The surface addressed here offers a binder little to grip. Much of it is a helix lined with alanine, where side chains are short, nonpolar and nearly featureless, so affinity has to come from close fit over a broad area. Beside the helix lie loops with an exposed phenylalanine, several glycines and a few polar groups, including one acidic and one basic side chain. A binder must cover the greasy parts with greasy side chains, satisfy the exposed backbone of the loops, and put charge only where an opposite charge can answer it.

The target is a zinc- or iron-chelating protein from Hyphomicrobiales, and the sequence used may be one domain of it. The binder is a 68-residue minibinder. Structures and outcomes alike are computed, not measured: every effect on binding is inferred from how a structure prediction model rates the interface, and whether any of these designs really binds is unknown.

Target sequence: MSLSGLQTSAQARTCGPCTLCCKVMGIAALDKPRGRWCPHCKPGKGCDAYEARPDECRTFSCLWLGEGFLGEEWRPDRSKLVLYTEHGGARLVVQTDPGAAGVWRREPWFSQIRAWAAAATAGRRQVLVVTGDSTTIVLPDREENLGRLRDGDQVIVHERHVNGAPAWDVEVVRA

Starting binder sequence: MKTFDELSPEEKEEVFNKVFELLKKKMGGKIEKLSPSELNDELNQILIFVLMMKGVKPSPPYYFKFLQ

Here is the predicted structure of the unmutated complex.
């Protein structure tokens, strides 16, 4: 019998023309800040120093490349959003393109981000959106701008109940 | 938002299949080197992440038996 309806592990997703992570992600080894094109990137074509990539680039894989969670509308060159996780999945990060900072609030992305945030908050995990220097936490009932988060800062979500309905407060503990 | 317990048996099977797929992808042949506690931790972390991405409320961390 044919297995023609099954996907094999050999059908791995590739970046194709997408190079957006070369813009929005920082590369400490190259002193490349977030939000600026890497000097080795030909936008839409790829990295011209691919075999000599720093370890940061070798180990980074955006969530869209991962199998099964994100449709084609999430390919970063289309969405202007690079998704990845931190702390073993405790934090889903939505890294925006500075030139398209508002796209995460548009459909179809915003409804999905809110759904992820509702499930994450219920599981004591976080969904954060990073635009320029600023970080916004997405909560089931609102989005809250936390300003600049620095290394070592902690984001703590407290659940309480108001008139029988859940409510959430956010505390940033500075390092 | 559905809880994990409210998923149909078919939906639960899909979730577990995805968890095992991701574990194999992450660990490959190194799965056999994990202690039972390490394996349980990996499975539960992946499970909670899969549920989050599917918009399902996670439950307490006893989805998988502790491996000896």
């Amino acid at each position: 019998m044919s297995l023609s309806g099954l996907q094999t592990s050999a059908q791995a997703r590739t970046c194709g023309p997408c190079t957006l992570c070369c813009k929005v992600m920082g590369i400490a080894a190259l002193d490349k800040p977030r939000g600026r094109w890497c000097p080795h990137c030909k936008p839409g074509k790829g990295c011209d120093a691919y075999e000599a990539r720093p370890d940061e680039c070798r180990t980074f894989s955006c969530l869209w490349l991962g199998e099964g969670f994100l449709g084609e509308e999430w390919r970063p060159d289309r969405s202007k959003l690079v998704l990845y996780t931190e702390h073993g999945g405790a934090r889903l990060v939505v890294q925006t393109d500075p030139g398209a900072a508002g796209v995460w609030r548009r459909e179809p992305w915003f409804s999905q981000i809110r759904a992820w945030a509702a499930a994450a908050t219920a599981g004591r995990r976080q969904v954060l959106v990073v635009t320029g220097d600023s970080t916004t936490i997405v909560l089931p009932d609102r989005e809250e701008n936390l300003g600049r988060l620095r290394d070592g800062d902690q984001v703590i979500v407290h659940e309480r109940h108001v008139n029988g309905a859940p409510a959430w407060d956010v505390e940033v503990v500075r390092a | 938002m559905k809880t994990f317990d409210e998923l149909s048996p078919e939906e639960k099977e899909e979730v577990f299949n995805k968890v095992f797929e991701l574990l194999k992808k992450k660990m490959g042949g190194k799965i056999e080197k994990l202690s039972p506690s390490e394996l349980n931790d990996e499975l539960n972390q992946i499970l909670i992440f899969v549920l989050m991405m599917k918009g399902v409320k996670p439950s307490p961390p006893y989805y998988f038996k502790f491996l000896q």

In the starting model, the binder's third helix supplies most of the contact. Its Phe49 and Val50 pack against target Phe69, Met53 reaches target Leu63, Phe69 and Trp116, and Met52 lies over target Ala119, Ala120 and Arg125. From the first helix, Leu22 also covers target Phe69, while Lys18 and Lys25 address target Glu67. Binder Met1, Lys57 and Pro58 lie along the alanine-rich helix. Each round below is compared with the incumbent, the best design so far.

The first round makes the change Q45N. Gln45 sits on the binder's third helix, where it makes only marginal contact with target Arg125. The change is predicted to boost binding, and Asn45 enters the incumbent. The model now shows hydrogen bonds to target Arg125 from both the backbone and the side chain of Asn45. The shorter amide probably suits this spot better than the longer one.

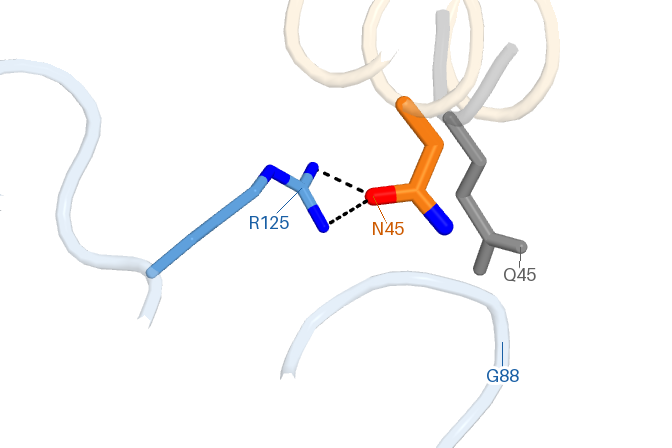
Q45N on the binder's third helix, with the old side chain in gray, the new one in orange, and target Gly88 and Arg125 in blue. Each close-up shows one of several predicted models, with close polar atoms joined by dashes; some don't hold up in repeat predictions, and the text doesn't count them.

The next round makes the change M52L. Met52, also on the third helix, packs against target Ala119, Ala120 and Arg125. The change is predicted to destabilize the complex severely, so Met52 stays. The model gives no trustworthy placement for the variant, so there are no new contacts to interpret. Both side chains are nonpolar, which rules out a simple loss of greasiness; the different shape of leucine may matter.

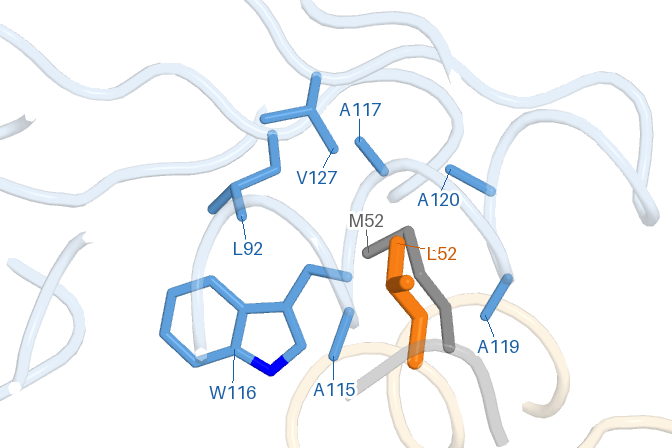
M52L beside target Ala119, Ala120 and Trp116.

Position 45 comes up again with N45T. In the incumbent, Asn45 hydrogen-bonds to target Arg125 through both its backbone and its side chain. Binding is predicted to diminish sharply, and Asn45 is retained. No reliable pose emerges for the threonine variant. Threonine is polar but has no amide group, and that loss is a plausible, unproven reason for the setback.

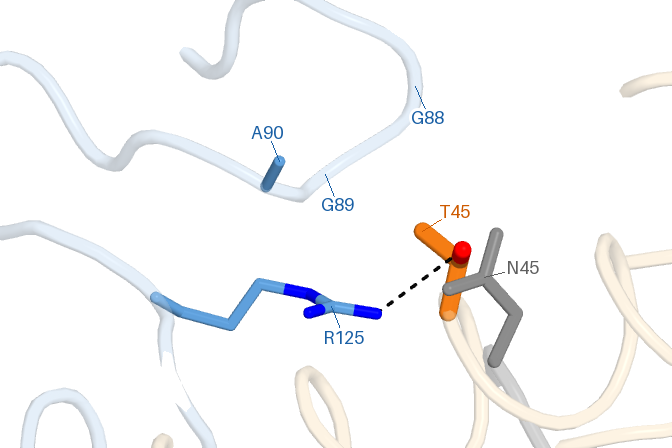
N45T near target Gly88, Gly89 and Arg125.

This round makes the change G55A, in the loop that follows the third helix. Gly55 only grazes target Ala115 and Ala119. The change is predicted to stabilize the complex, and Ala55 joins the incumbent. Ala55 packs on target Ala115, and the whole pose shifts: binder Met1 gains target Ala115 and Ile48 gains target Gly123, while Met52 gives up target Ala119 and Arg125. The added methyl group probably helps by offering a small nonpolar surface to an alanine, though the shift makes its own share hard to separate.

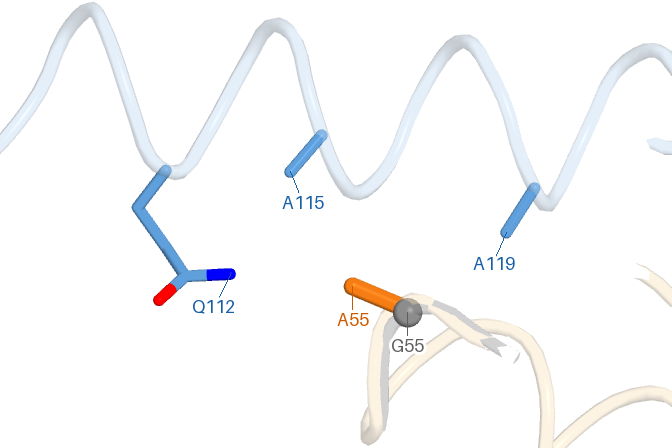
G55A in the loop after the third helix, facing target Gln112, Ala115 and Ala119.

The change F16I falls on the binder's first helix. Phe16 has no steady contact with the target. The change is predicted to diminish binding, and Phe16 remains. Ile16 does not touch the target either, but the pose moves and binder Met1 loses target Ala115. The contacts do not fully explain the result; losing a large aromatic side chain may disturb the binder's own packing.

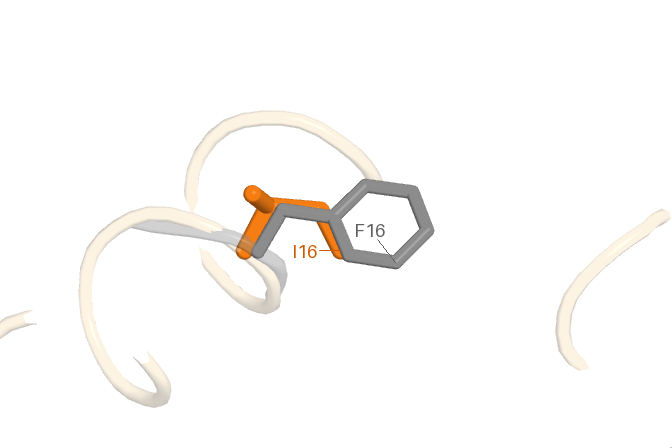
F16I on the first helix, where no target residue is close enough to be drawn.

F20Y, one helical turn further along, is the next change. Phe20 likewise has no steady contact with the target. The complex is predicted to be destabilized by the change, which is not kept. Tyr20 makes no target contact, and no other contact is seen to change, so the interface gives no reason. One possibility is that the added hydroxyl is unwelcome within the binder itself.

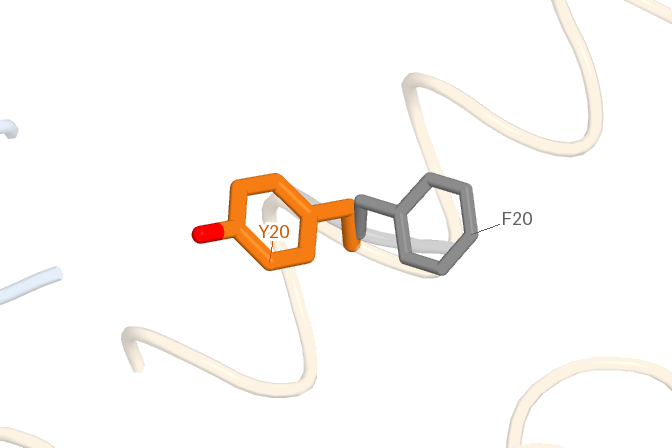
F20Y on the first helix, again with no target residue near enough to be drawn.

At position 22, still on the first helix, the change is L22M. Leu22 packs against target Phe69. Predicted binding is essentially unchanged, so the incumbent keeps its leucine. Met22 covers the same phenylalanine, although the pose shifts and binder Met1 loses target Ala115. Both side chains are nonpolar and of similar size, which may be why the exchange is tolerated.

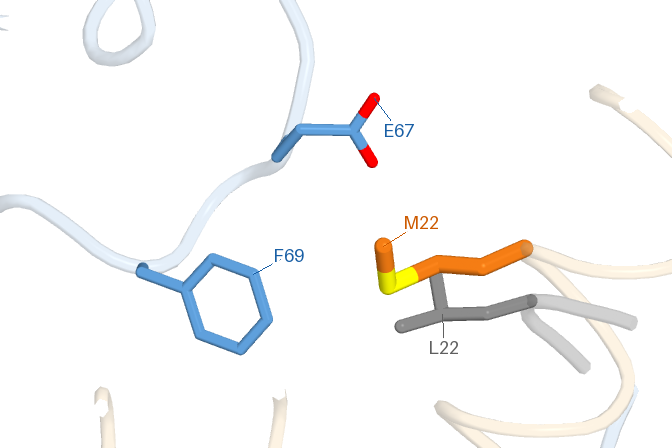
L22M against target Phe69, with Glu67 nearby.

The change F49G concerns the third helix. In the incumbent, Phe49 packs on target Leu3, Phe69, Thr85 and Gly89. The change is predicted to diminish binding drastically, and Phe49 stays in place. Gly49 manages only a glancing contact with target Arg125. The pose shifts, and the contacts of binder Met1 with target Ala115, Lys18 with the backbone of target Glu67, and Leu22 with target Phe69 all disappear. Glycine has no side chain to fill the space of an aromatic ring, which probably accounts for much of the loss.

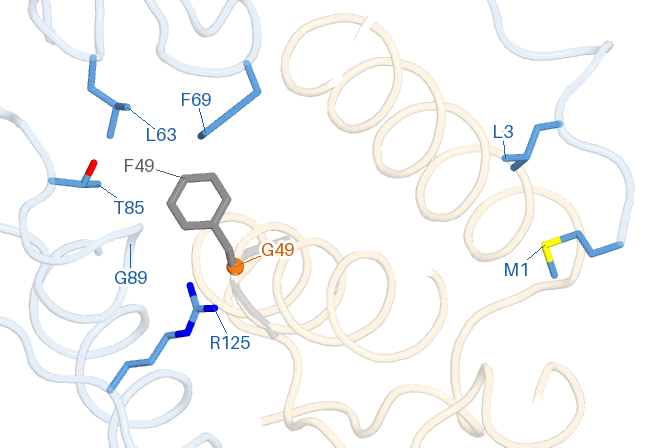
F49G among target Leu3, Phe69, Thr85 and Gly89.

Position 22 is revisited with L22D. Leu22 again starts out packed against target Phe69. The change is predicted to destabilize the complex, and leucine is kept. Asp22 lies close to target Glu67, which carries the same negative charge. The pose shifts, Lys18 loses its contacts with target Glu67 and Phe69, and Met1 loses target Ala115. Repulsion between like charges, together with the lost nonpolar surface, is a likely cause.

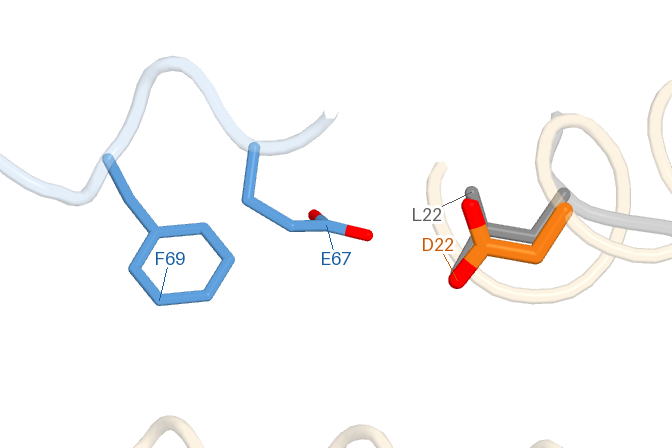
L22D close to target Glu67 and Phe69.

The following round makes the change K54Y, at the end of the third helix. Lys54 has no steady contact with the target. The change is predicted to boost binding, and Tyr54 is carried forward. Tyr54 packs on target Leu3, Ser4 and Phe69. Nearby, binder Leu7 and Glu11 now pack on target Leu3, and Glu14 hydrogen-bonds to target Ser2, while Lys25 gives up its salt bridge with target Glu67. A broad aromatic ring probably suits this largely nonpolar patch better than a charged, flexible chain.

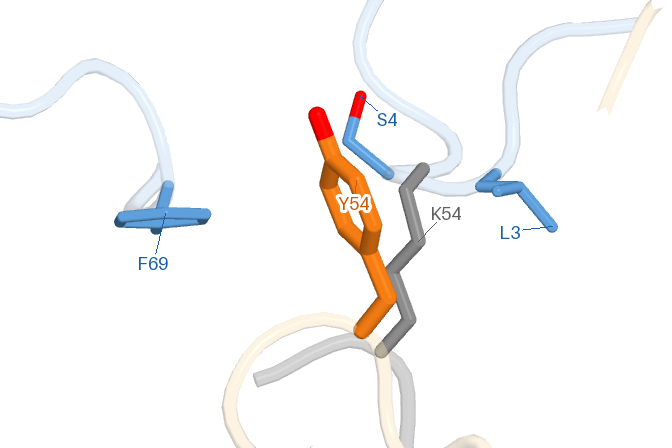
K54Y beside target Leu3, Ser4 and Phe69.

I48L is tried next, on the third helix. Ile48 packs on target Gly123 and Arg125. Predicted binding stays about level, and Ile48 is retained. Leu48 keeps target Arg125 but not Gly123; elsewhere, Met52 gains target Leu92 and Lys25 loses a hydrogen bond to the backbone of target Gly66. The two side chains are equally nonpolar and equal in size, so a small effect is unsurprising.

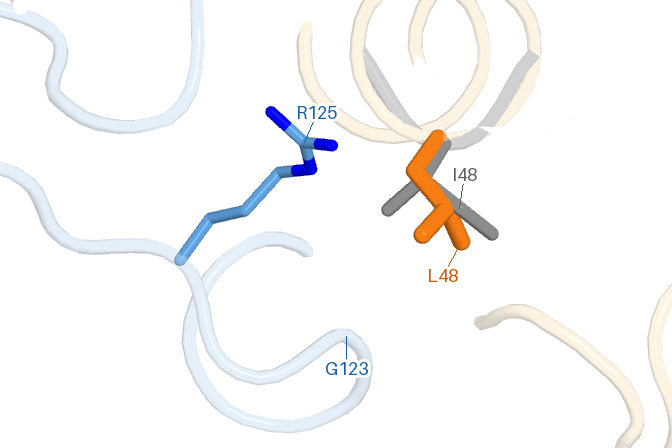
I48L next to target Gly123 and Arg125.

The change E11D is on the first helix. Glu11 packs on target Leu3. The change is predicted to leave the stability of the complex much as it was, and Glu11 remains. Asp11 still packs on target Leu3, while Tyr54 loses its contact with target Ser4. The charge is the same and the side chain only a little shorter, which fits the small effect.

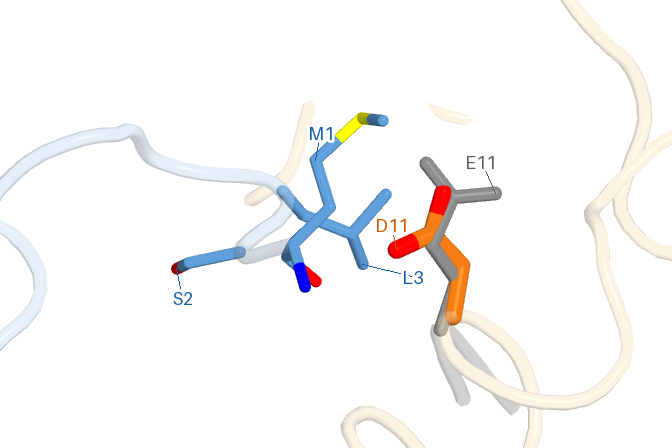
E11D near target Met1, Ser2 and Leu3.

The change L7K lies in the binder's N-terminal loop. Leu7 packs on target Leu3. Binding is predicted to diminish greatly, and Leu7 is kept. The model finds no dependable pose for the variant, so new contacts cannot be read. Swapping a nonpolar side chain for a positively charged one opposite a leucine is a poor match, which may contribute.

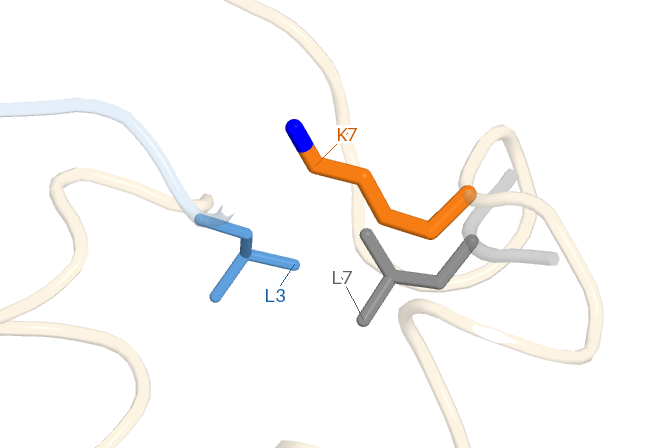
L7K facing target Leu3.

E14T returns to the first helix. Glu14 hydrogen-bonds through its side chain to target Ser2 and to the backbone of target Leu3, and it packs on both residues. Even so, the change is predicted neither to stabilize nor to destabilize the complex noticeably, and Glu14 stays. Thr14 has no steady target contact; binder Val15 picks up target Leu3, and Tyr54 loses target Ser4. The new nonpolar contact may partly offset the lost hydrogen bonds, but the contacts alone do not settle it.

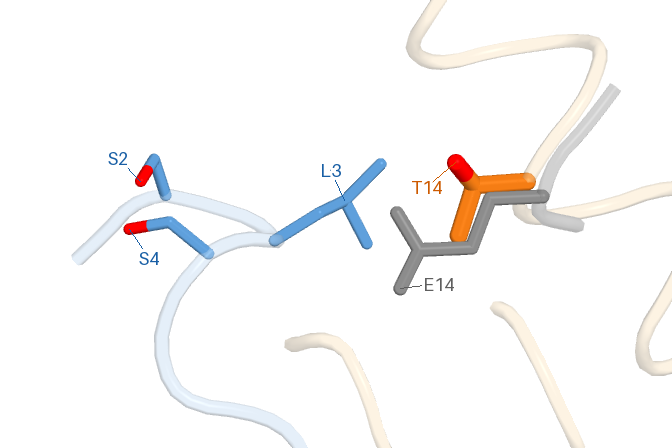
E14T beside target Ser2, Leu3 and Ser4.

The loop after the third helix is changed again, this time by A55P. Ala55 packs on target Ala115. The change is predicted to destabilize the complex severely, and alanine remains. The variant has no reliable pose. Proline is nonpolar like alanine but restricts the backbone, so the loop may be unable to keep its path.

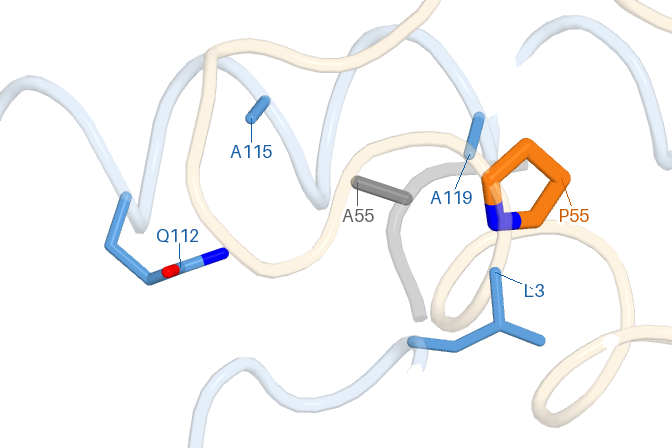
A55P laid onto the earlier design's pose, near target Gln112, Ala115 and Ala119.

M52L is made once more, now in an incumbent that carries Asn45, Tyr54 and Ala55. Here Met52 packs on target Ala120. As before, the change is predicted to diminish binding heavily, and methionine stays. Again there is no trustworthy placement, so the contacts offer no explanation. That the result recurs in a changed background suggests a real preference of the model for methionine over leucine here.

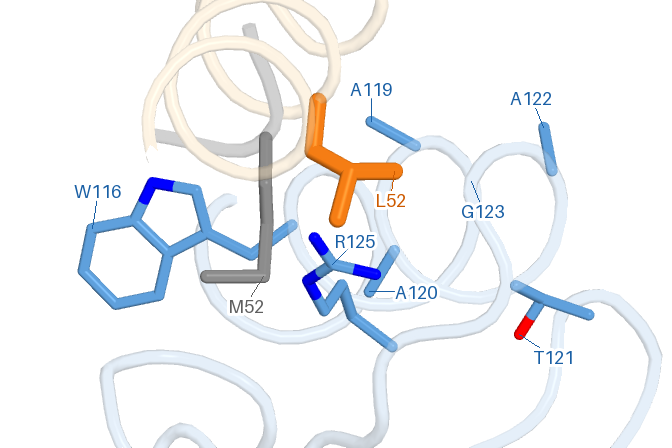
M52L laid onto the earlier design's pose, near target Ala119, Ala120 and Gly123.

The change P58E is in the binder's loop beyond the third helix. Pro58 packs on target Ala122 and Gly123. The complex is predicted to be strongly destabilized, and proline is kept. Glu58 scarcely meets target Gly123, and contacts vanish elsewhere: Leu7 with target Leu3, Lys18 with the backbone of target Glu67, and Leu22 with target Phe69. A negative charge probably fits poorly against this small, nonpolar surface.

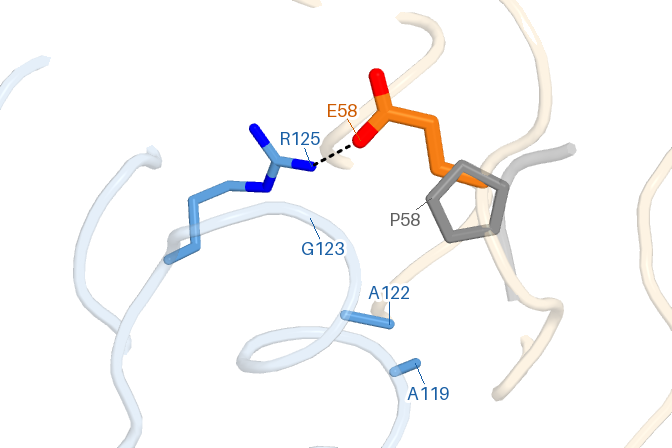
P58E by target Ala122, Gly123 and Arg125.

The change E11F revisits the first helix. Glu11 packs on target Leu3. Predicted binding hardly moves, and glutamate is retained. Phe11 has no steady target contact. Lys25 regains its salt bridge with target Glu67, but Met1 loses target Ala115, Leu7 loses target Leu3, and Glu14 loses its hydrogen bond to target Ser2. These gains and losses may roughly cancel; greater size and greasiness alone bring no benefit here.

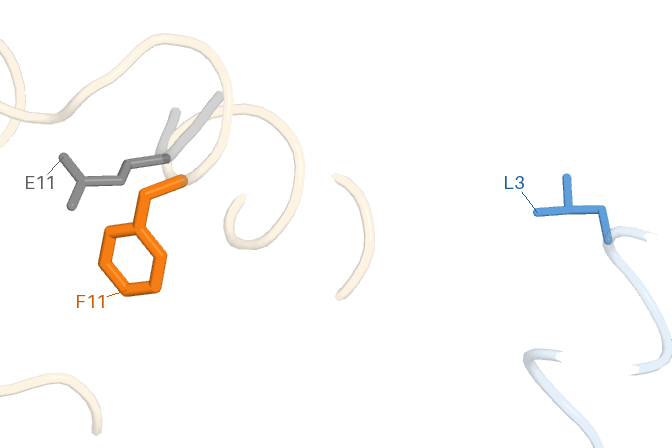
E11F near target Leu3.

The best design is therefore the starting binder with Q45N, G55A and K54Y together. It is predicted to bind far better than the start, and its modelled interface is confident.

Final binder sequence: MKTFDELSPEEKEEVFNKVFELLKKKMGGKIEKLSPSELNDELNNILIFVLMMYAVKPSPPYYFKFLQ

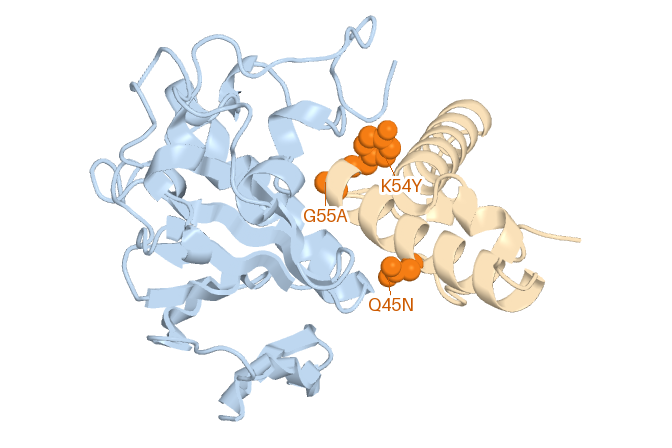
The whole final complex, with the target in pale blue, the binder in pale orange, and the side chains that differ from the start as orange spheres.

What the predictions favor for this target is a nonpolar third helix with a few well-placed polar contacts around it. Target Phe69 is the center of the interface. Phe49 covers it and needs bulk, since glycine there is predicted to be very costly. Leu22 covers it from the first helix, where methionine serves equally well but aspartate, close to target Glu67, does not. Tyr54 adds an aromatic ring that also reaches target Leu3 and Ser4.

Along the alanine-rich helix, the model favors small or slender nonpolar groups. Alanine at position 55 is preferred to glycine, whereas proline is strongly disfavored. Pro58 should not give way to glutamate. Met52 should not become leucine, for reasons the contacts leave open. Ile48 is more forgiving and accepts leucine. Met53 makes broad contacts with target Leu63, Phe69, Leu92 and Trp116, but no round changes it, so its importance is only inferred.

Polar groups are favored where they have a partner. Asparagine at position 45, near target Arg125 and the backbone of target Gly88, is preferred to both glutamine and threonine. Lys18 and Lys25 reach the backbone of target Glu67 and Gly66, respectively, though neither is tested directly. Near the target's N-terminus, Leu7 should stay nonpolar, or at least not become lysine, while positions 11 and 14 tolerate the replacements tried, so visible contacts there are no proof of importance.

The changes to avoid are a charge set against nonpolar surface or beside a like charge, the loss of the aromatic side chain at position 49, and a proline at position 55. Phe16 and Phe20 deserve care too: they do not touch the target, yet the changes tried at both are predicted to diminish binding, perhaps because they support the binder's own fold.